Side-chain swaps in an antibody Fv against a TetR family regulator

The target is a TetR family transcriptional regulator C-terminal domain-containing protein from Microbacterium lacticum, possibly a single domain of it. The site covers the end of a helix and the loop that follows, near the C-terminal tail.

Target: MRSKRVVQLYSTLLAASLEAGNDVGRQYFFSDRFARLRARITADFELEQQAGRMRADVPAAHIAALLIAASDGLQIQWLLEPSVGLETTLRTFATLLAPPS

Starting Fv: VH: EVKLLESGGGLVKPGGSLKLSCTASGIKLRRYYLSWVRQIPEKRLEWVASITNIGKTHYPDSVAGRFTISRDNVRNILYLQMSSLRSEDTALYYCARGNALEYWGQGTLVTVSS VL: DIVMTQAAFSNPVTLGTSASISCRSTKSLQTEYGVNLLYWYLQKPGQSPQLLIYQGTKRASGVPNRFSSSGSGTDFTLRISRVEAEDVGVYYCAQNNFKTFTFGGGTKLEIK

Co-folded model of the target and the binder:
Amino acid sequence: MRSKRVVQLYSTLLAASLEAGNDVGRQYFFSDRFARLRARITADFELEQQAGRMRADVPAAHIAALLIAASDGLQIQWLLEPSVGLETTLRTFATLLAPPS
Amino acid sequence: EVKLLESGGGLVKPGGSLKLSCTASGIKLRRYYLSWVRQIPEKRLEWVASITNIGKTHYPDSVAGRFTISRDNVRNILYLQMSSLRSEDTALYYCARGNALEYWGQGTLVTVSS
Amino acid sequence: DIVMTQAAFSNPVTLGTSASISCRSTKSLQTEYGVNLLYWYLQKPGQSPQLLIYQGTKRASGVPNRFSSSGSGTDFTLRISRVEAEDVGVYYCAQNNFKTFTFGGGTKLEIK
Repeated sequence: MRSKRVVQLYSTLLAASLEAGNDVGRQYFFSDRFARLRARITADFELEQQAGRMRADVPAAHIAALLIAASDGLQIQWLLEPSVGLETTLRTFATLLAPPS
Repeated sequence: EVKLLESGGGLVKPGGSLKLSCTASGIKLRRYYLSWVRQIPEKRLEWVASITNIGKTHYPDSVAGRFTISRDNVRNILYLQMSSLRSEDTALYYCARGNALEYWGQGTLVTVSS
Repeated sequence: DIVMTQAAFSNPVTLGTSASISCRSTKSLQTEYGVNLLYWYLQKPGQSPQLLIYQGTKRASGVPNRFSSSGSGTDFTLRISRVEAEDVGVYYCAQNNFKTFTFGGGTKLEIK
């Protein structure tokens, strides 16, 4: 279970890193963090595509980027409305990744 | 170490039937895309059947209605039931695992001859 | 119906030099999302086929980086730099559109 305080801090720091004319070091930290996370998730998804468990007609890197975006965006929604089902919504997203019929 | 082993090949007359098996060690076949591919000696490869991780099957027109792919996930075995066999079905039959066919067995020879 | 075409033989190559093998399809193998559903296999003498390249350009586990694939849509090339004696065999391209799987006729790599 994630702490609301941790999610709040993360979202605040990310938003601050995007402001024009602000700390370039913080912008590089978040940019580098996202790149490493995308690369790791992409590699895992390529294995799932090879196995035939995940759709292989789309780039694994796009699926990884979309997963990260959905997770971060759902955390923001959860901060504003705690009844938003983060885990259940991400499971729904996972069903959309099944191999095409 | 993943190993696939085909068996059940042999000599059969035209119009006959044969059931091939593919056993696997070092991996469970459950939830994998699985295929049968055949090869006439020293000639091209020809795909003949696939079964998805959820059990959906696909066949080329050349064998549709005559061949049935199935699996037993408990026994960890892939099958190919062949019926109405023709001389052009003579080939070495491989089983292969995955969307990219990343693992292949060594093949079992099926000979269809009068 | 998708047809995959390869020449039956490559030009013979000297060990340590580069070889190229061409593959052409009658329909684009590129999905609307940009993935090329193109695969390369090597069948060494007396052995089963082995996967070299998947999804157009990605090397399978354990495949040396001297194997590379390029191209998009309908025209693809497998390149082997610094050819070794163990590279002898028949190279197949293939497509998998999740309904059918189609192999080319194979290209035999020959050493001078």

Nothing here has been made or tested; all structures and binding effects are predictions. Numbering is sequential along each chain. Binder residues are marked VH or VL, and unmarked residues are the target's. Each round is compared with the parent, the best design so far.

Round 1 puts histidine in place of VL Tyr54, and predicted binding is on par with the parent's. This framework tyrosine packs on Gln50. Histidine keeps that contact and adds a hydrogen bond to it, without evident benefit, so tyrosine stays.

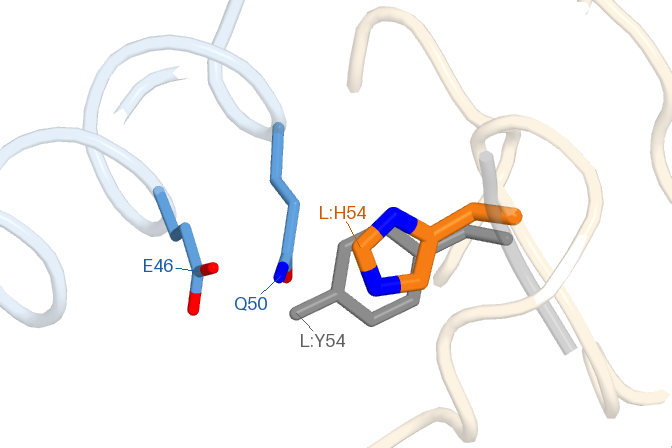
Histidine in place of VL Tyr54 near Glu46 and Gln50, with the old side chain gray, the new one orange and target residues blue. Only one of the repeated predictions is pictured each time, with dashes for its possible hydrogen bonds; the discussion ignores those that don't recur across predictions.

Round 2 combines serine in place of VH Asn53, tyrosine in place of VH Asn99, phenylalanine in place of VL Tyr33 and alanine in place of VL Leu37. Together they are expected to lower affinity. In the parent, VH Asn99 hydrogen-bonds to the backbone of Gln49 and Gln50, VL Tyr33 packs on Asp57 and Val58, and the other two only graze the target. The variant cannot be placed reliably, and no single swap can be blamed.

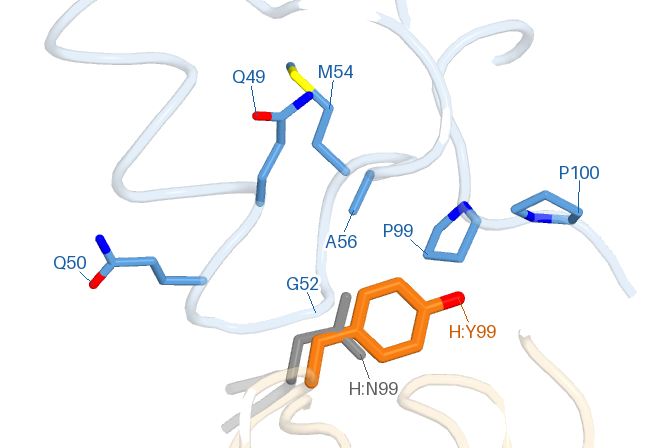
Tyrosine in place of VH Asn99, near Gln49, Gln50 and Gly52.

Round 3 tries methionine in place of VL Tyr33; the predicted effect is detrimental. The CDR-L1 ring that lies against Asp57 and Val58 is gone, and no dependable pose emerges. A flexible chain may be a poor substitute for that flat surface.

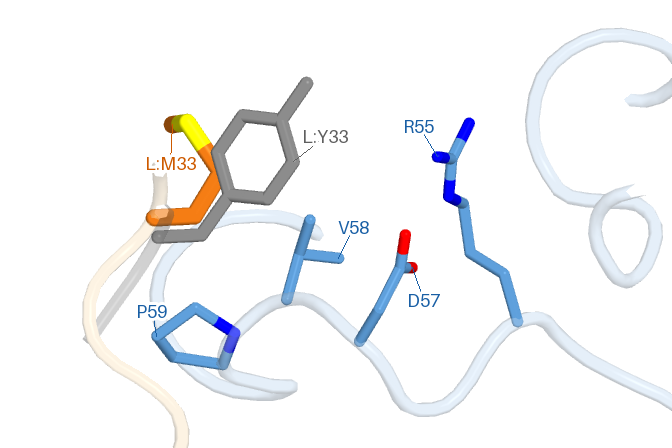
Methionine in place of VL Tyr33, near Asp57 and Val58.

In round 4, with lysine in place of VH Arg31, modelled binding matches the parent's. Both long, basic side chains pack on Arg53 from CDR-H1, and the lysine variant also shows a backbone hydrogen bond to it. The swap is not kept.

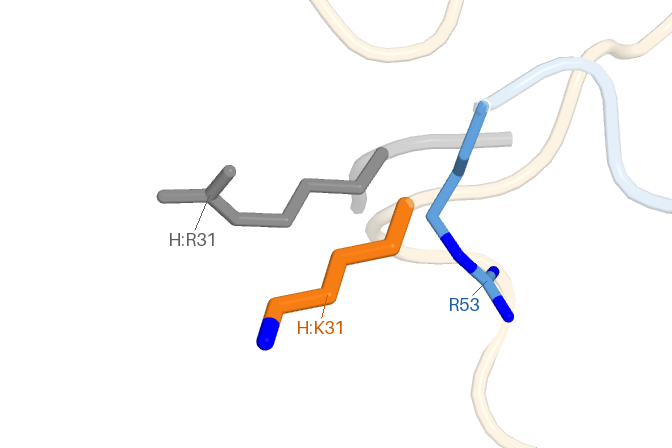
Lysine in place of VH Arg31, beside Arg53.

In round 5, arginine in place of VH Gly98 is expected to reduce affinity. The CDR-H3 glycine just brushes Gln50, and the variant has no reliable pose. Arginine may be too large here, or may disturb the loop's shape.

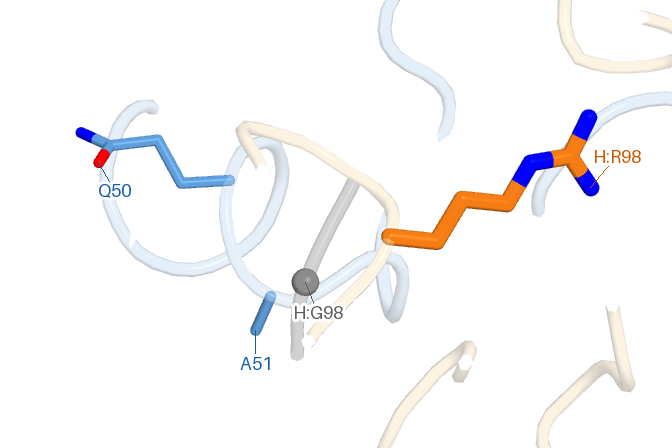
Arginine in place of VH Gly98, laid onto the parent's pose near Gln50 and Ala51.

Round 6 tries tyrosine in place of VL Phe98, and the computed verdict is beneficial. The CDR-L3 phenylalanine packs on Ala56 and Asp57. Tyrosine hydrogen-bonds to the Ala56 backbone and packs on Asp57 and Pro100, while VL Leu37 also comes to rest on Asp57. The added hydroxyl probably helps by satisfying an exposed backbone group. This variant becomes the parent.

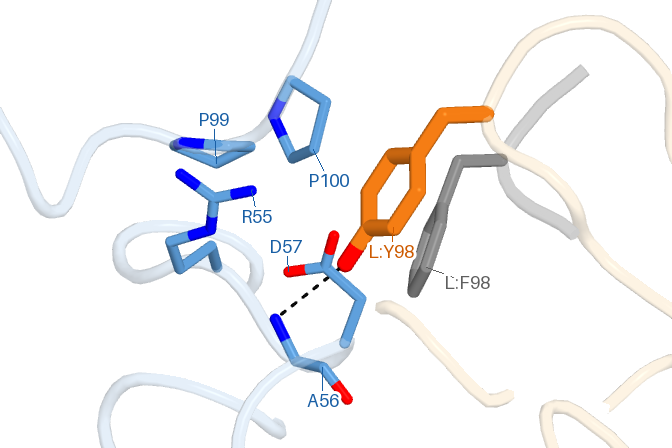
Tyrosine in place of VL Phe98, near Ala56, Asp57 and Pro100.

Round 7 puts glutamate in place of VL Tyr33, and predicted binding is far weaker. No trustworthy pose remains. Like methionine, glutamate lacks the ring that covers Asp57 and Val58, and its negative charge may also repel Asp57.

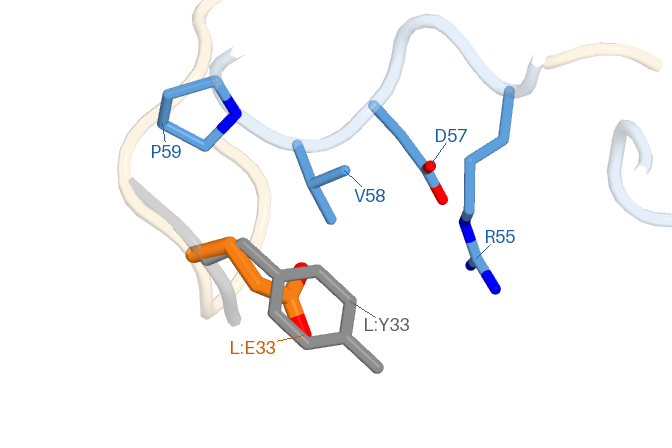
Glutamate in place of VL Tyr33, near Asp57 and Val58.

In round 8, tyrosine in place of VH Ala100 is expected to raise affinity. The CDR-H3 alanine makes no lasting contact, whereas tyrosine packs on Gln49, Gln50 and Ala56, apparently filling unused space. Nearby, VH Asn99 gains packing on Gly52, and VH Glu102 hydrogen-bonds to Gln50 as VL Tyr54 ceases to. The swap is carried forward.

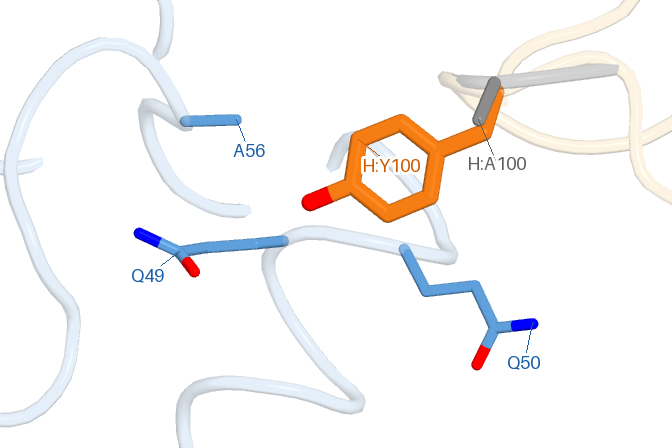
Tyrosine in place of VH Ala100, near Gln49, Gln50 and Ala56.

Round 9 tries leucine in place of VH Asn99, which proves inconsequential in the prediction. The hydrogen bond to the Gln49 backbone and the packing on Gln50 and Gly52 disappear, but the backbone-to-backbone bond with Gln50 survives. The main chain may matter more here than the side chain. The parent is unchanged.

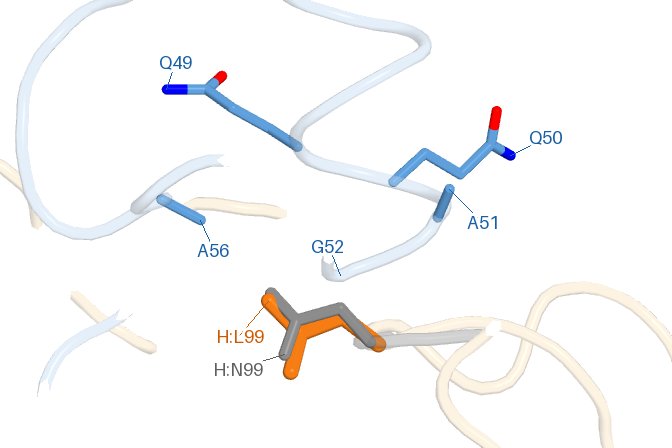
Leucine in place of VH Asn99, near Gln49, Gln50 and Gly52.

Round 10 combines tyrosine in place of VH Asn53, lysine in place of VH Ile54, glutamine in place of VH Asn99 and proline in place of VL Phe101. Predicted binding is stronger than the parent's. In CDR-H2, VH Tyr53 retains the packing on Arg53 and extends to Pro99. VH Gln99 keeps the backbone bond and packing with Gln50 but loses Gln49 and Gly52. The other two positions make no steady contact before or after. The ring against Pro99 is a plausible contributor, but no swap is isolated, and all four are carried forward.

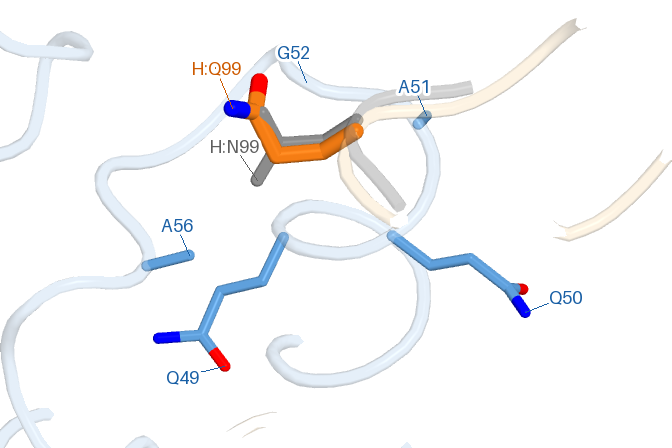
Glutamine in place of VH Asn99, near Gln49, Gln50 and Gly52.

Round 11 brings leucine in place of VH Gln99, phenylalanine in place of VL Tyr33, alanine in place of VL Leu37 and serine in place of VL Thr57. These are expected to lower affinity sharply, and the pose becomes uncertain. VL Thr57 has no steady contact, and leucine was tolerated at VH position 99 in an earlier parent. Suspicion therefore falls, without proof, on the swaps at VL Tyr33 and VL Leu37, which both adjoin Asp57 and also appear in round 2.

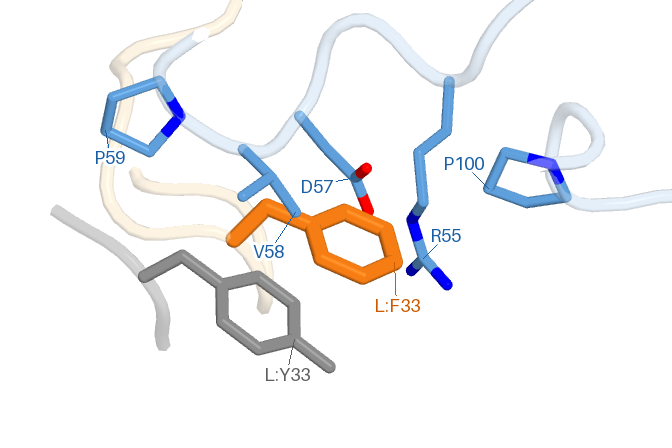
Phenylalanine in place of VL Tyr33, laid onto the parent's pose near Asp57 and Val58.

Round 12 tries threonine in place of VH Tyr53, histidine in place of VH Glu102, tryptophan in place of VL Tyr33 and tyrosine in place of VL Gln55; the predicted effect is detrimental. VL Trp33 still packs on Asp57 and Val58. VH His102 adds a hydrogen bond to Gln50, and VL Tyr55 adds one to Gln49 while keeping that to the Ala56 backbone. However, VH Thr53 loses Pro99 and only skims Arg53, and VH Arg31 comes close to the like charge of Arg53. These changes may outweigh the new bonds.

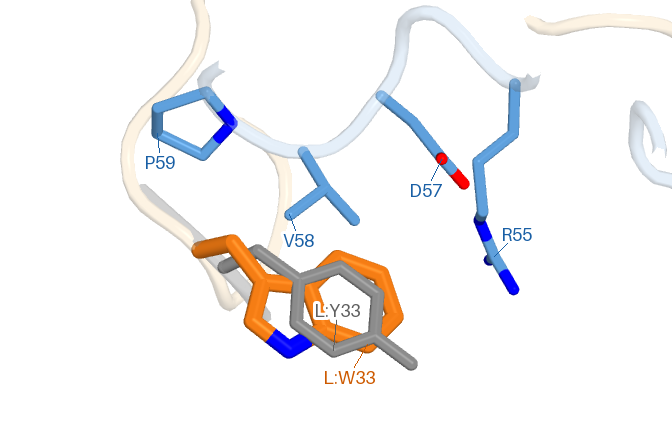
Tryptophan in place of VL Tyr33, near Asp57 and Val58.

In round 13, with leucine in place of VL Val35, computed binding is level with the parent's. Either aliphatic side chain packs from CDR-L1 on Asp57, Val58 and Pro59, so the extra carbon seems to add little. Valine stays.

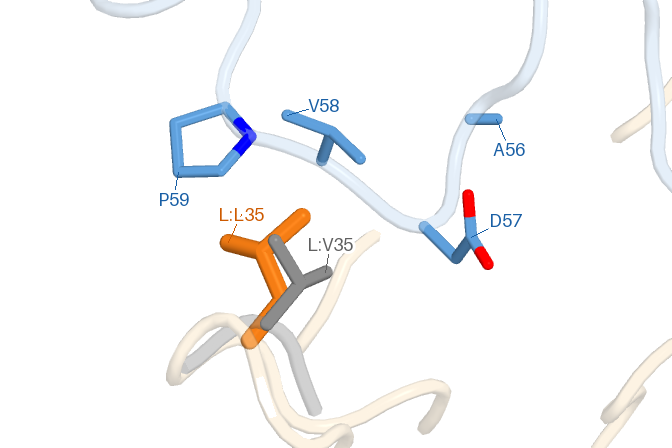
Leucine in place of VL Val35, near Asp57, Val58 and Pro59.

Round 14 combines tryptophan in place of both VH Tyr53 and VH Tyr100, valine in place of VL Thr31 and isoleucine in place of VL Leu37. The set is expected to reduce affinity. VH Trp100 preserves the tyrosine's contacts, but VH Trp53 loses Pro99, and VH Arg31 again nears the positive charge of Arg53. Valine lacks the hydroxyl of VL Thr31, and the hydrogen bond to the Asp57 backbone goes. VL Val31, VL Ile37 and VL Tyr33 all loosen from Asp57, a plausible but unisolated cause.

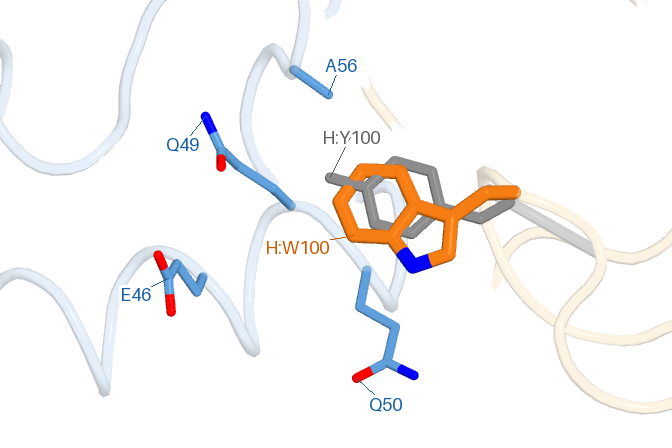
Tryptophan in place of VH Tyr100, near Gln49, Gln50 and Ala56.

Round 15 tries histidine in place of VH Lys56, with no appreciable predicted effect. The CDR-H2 lysine only grazes the terminal Ser101, and histidine makes no steady contact, so little seems at stake. Lysine stays.

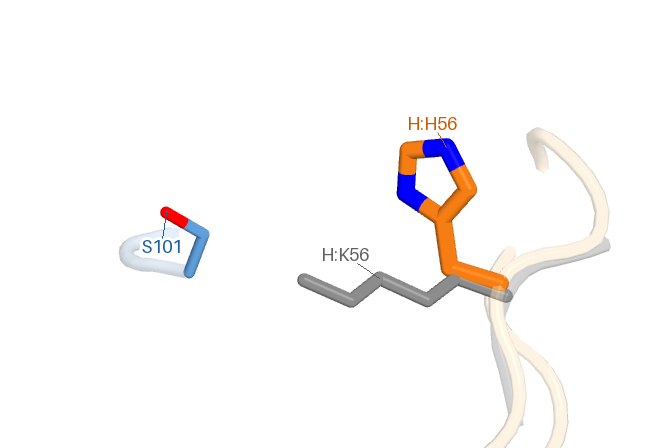
Histidine in place of VH Lys56, near Ser101.

Round 16 puts threonine in place of VH Tyr100, and modelled binding is weaker. The short side chain reaches Gln50 but not Gln49 or Ala56. VH Glu102 stops packing on Gln50, and VL Leu37 and VL Tyr98 on Asp57. New hydrogen bonds from VL Tyr54 to Gln50 and VL Gln55 to Gln49 apparently cannot replace the ring.

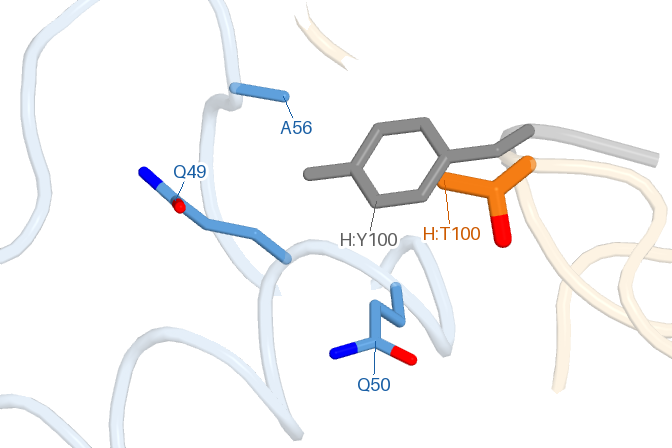
Threonine in place of VH Tyr100, near Gln49, Gln50 and Ala56.

In round 17, tryptophan in place of VH Tyr100 is expected to leave affinity intact. It covers Gln49, Gln50 and Ala56 as tyrosine does, although VL Tyr98 slips off Asp57. Either large ring seems to suit this position, which points to the other swaps for the decline in round 14. Tyrosine stays.

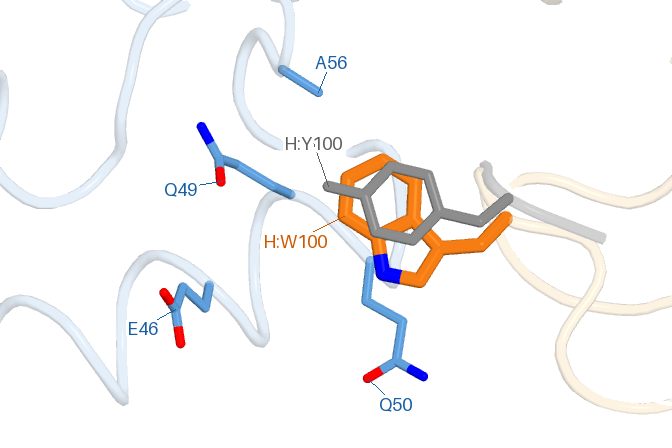
Tryptophan in place of VH Tyr100, near Gln49, Gln50 and Ala56.

The best design is that of round 10, with a confidently modelled interface and predicted binding far stronger than at the start. It carries VH Tyr53, VH Lys54, VH Gln99, VH Tyr100, VL Tyr98 and VL Pro101.

Final Fv: VH: EVKLLESGGGLVKPGGSLKLSCTASGIKLRRYYLSWVRQIPEKRLEWVASITYKGKTHYPDSVAGRFTISRDNVRNILYLQMSSLRSEDTALYYCARGQYLEYWGQGTLVTVSS VL: DIVMTQAAFSNPVTLGTSASISCRSTKSLQTEYGVNLLYWYLQKPGQSPQLLIYQGTKRASGVPNRFSSSGSGTDFTLRISRVEAEDVGVYYCAQNNYKTPTFGGGTKLEIK

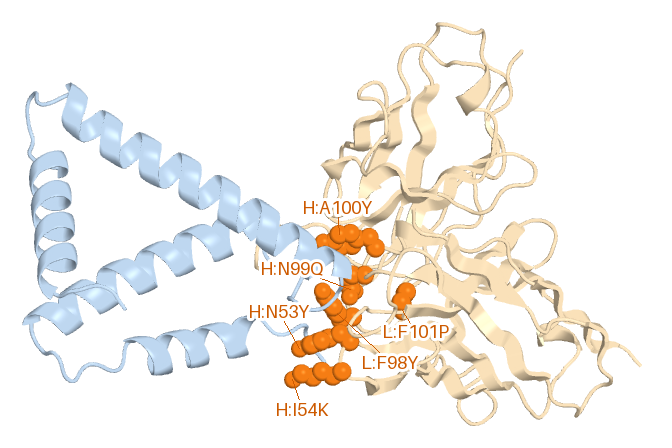
The final complex, with the target pale blue, the binder pale orange and the side chains that differ from the start as orange spheres.

The predictions favor aromatic packing combined with hydrogen bonds to the target's backbone. The clearest preferences are tyrosine or tryptophan at VH position 100, over Gln49, Gln50 and Ala56, and tyrosine at VL position 98, bonding to Ala56. Along Asp57 to Pro59, they favor keeping VL Tyr33, with valine or leucine at VL position 35. VL Thr31 and VL Leu37 against Asp57, and VH Tyr53 against Arg53 and Pro99, are supported only by combined swaps.

The final model also holds backbone bonds from VH Tyr33 to Ala51, VH Gln99 to Gln50 and VL Gln55 to Ala56, plus a salt bridge from VL Lys58 to Glu46. The predictions disfavor methionine and especially glutamate at VL position 33, arginine at VH position 98 and small side chains at VH position 100. Extra hydrogen bonds to Gln50 are not, by themselves, expected to improve binding.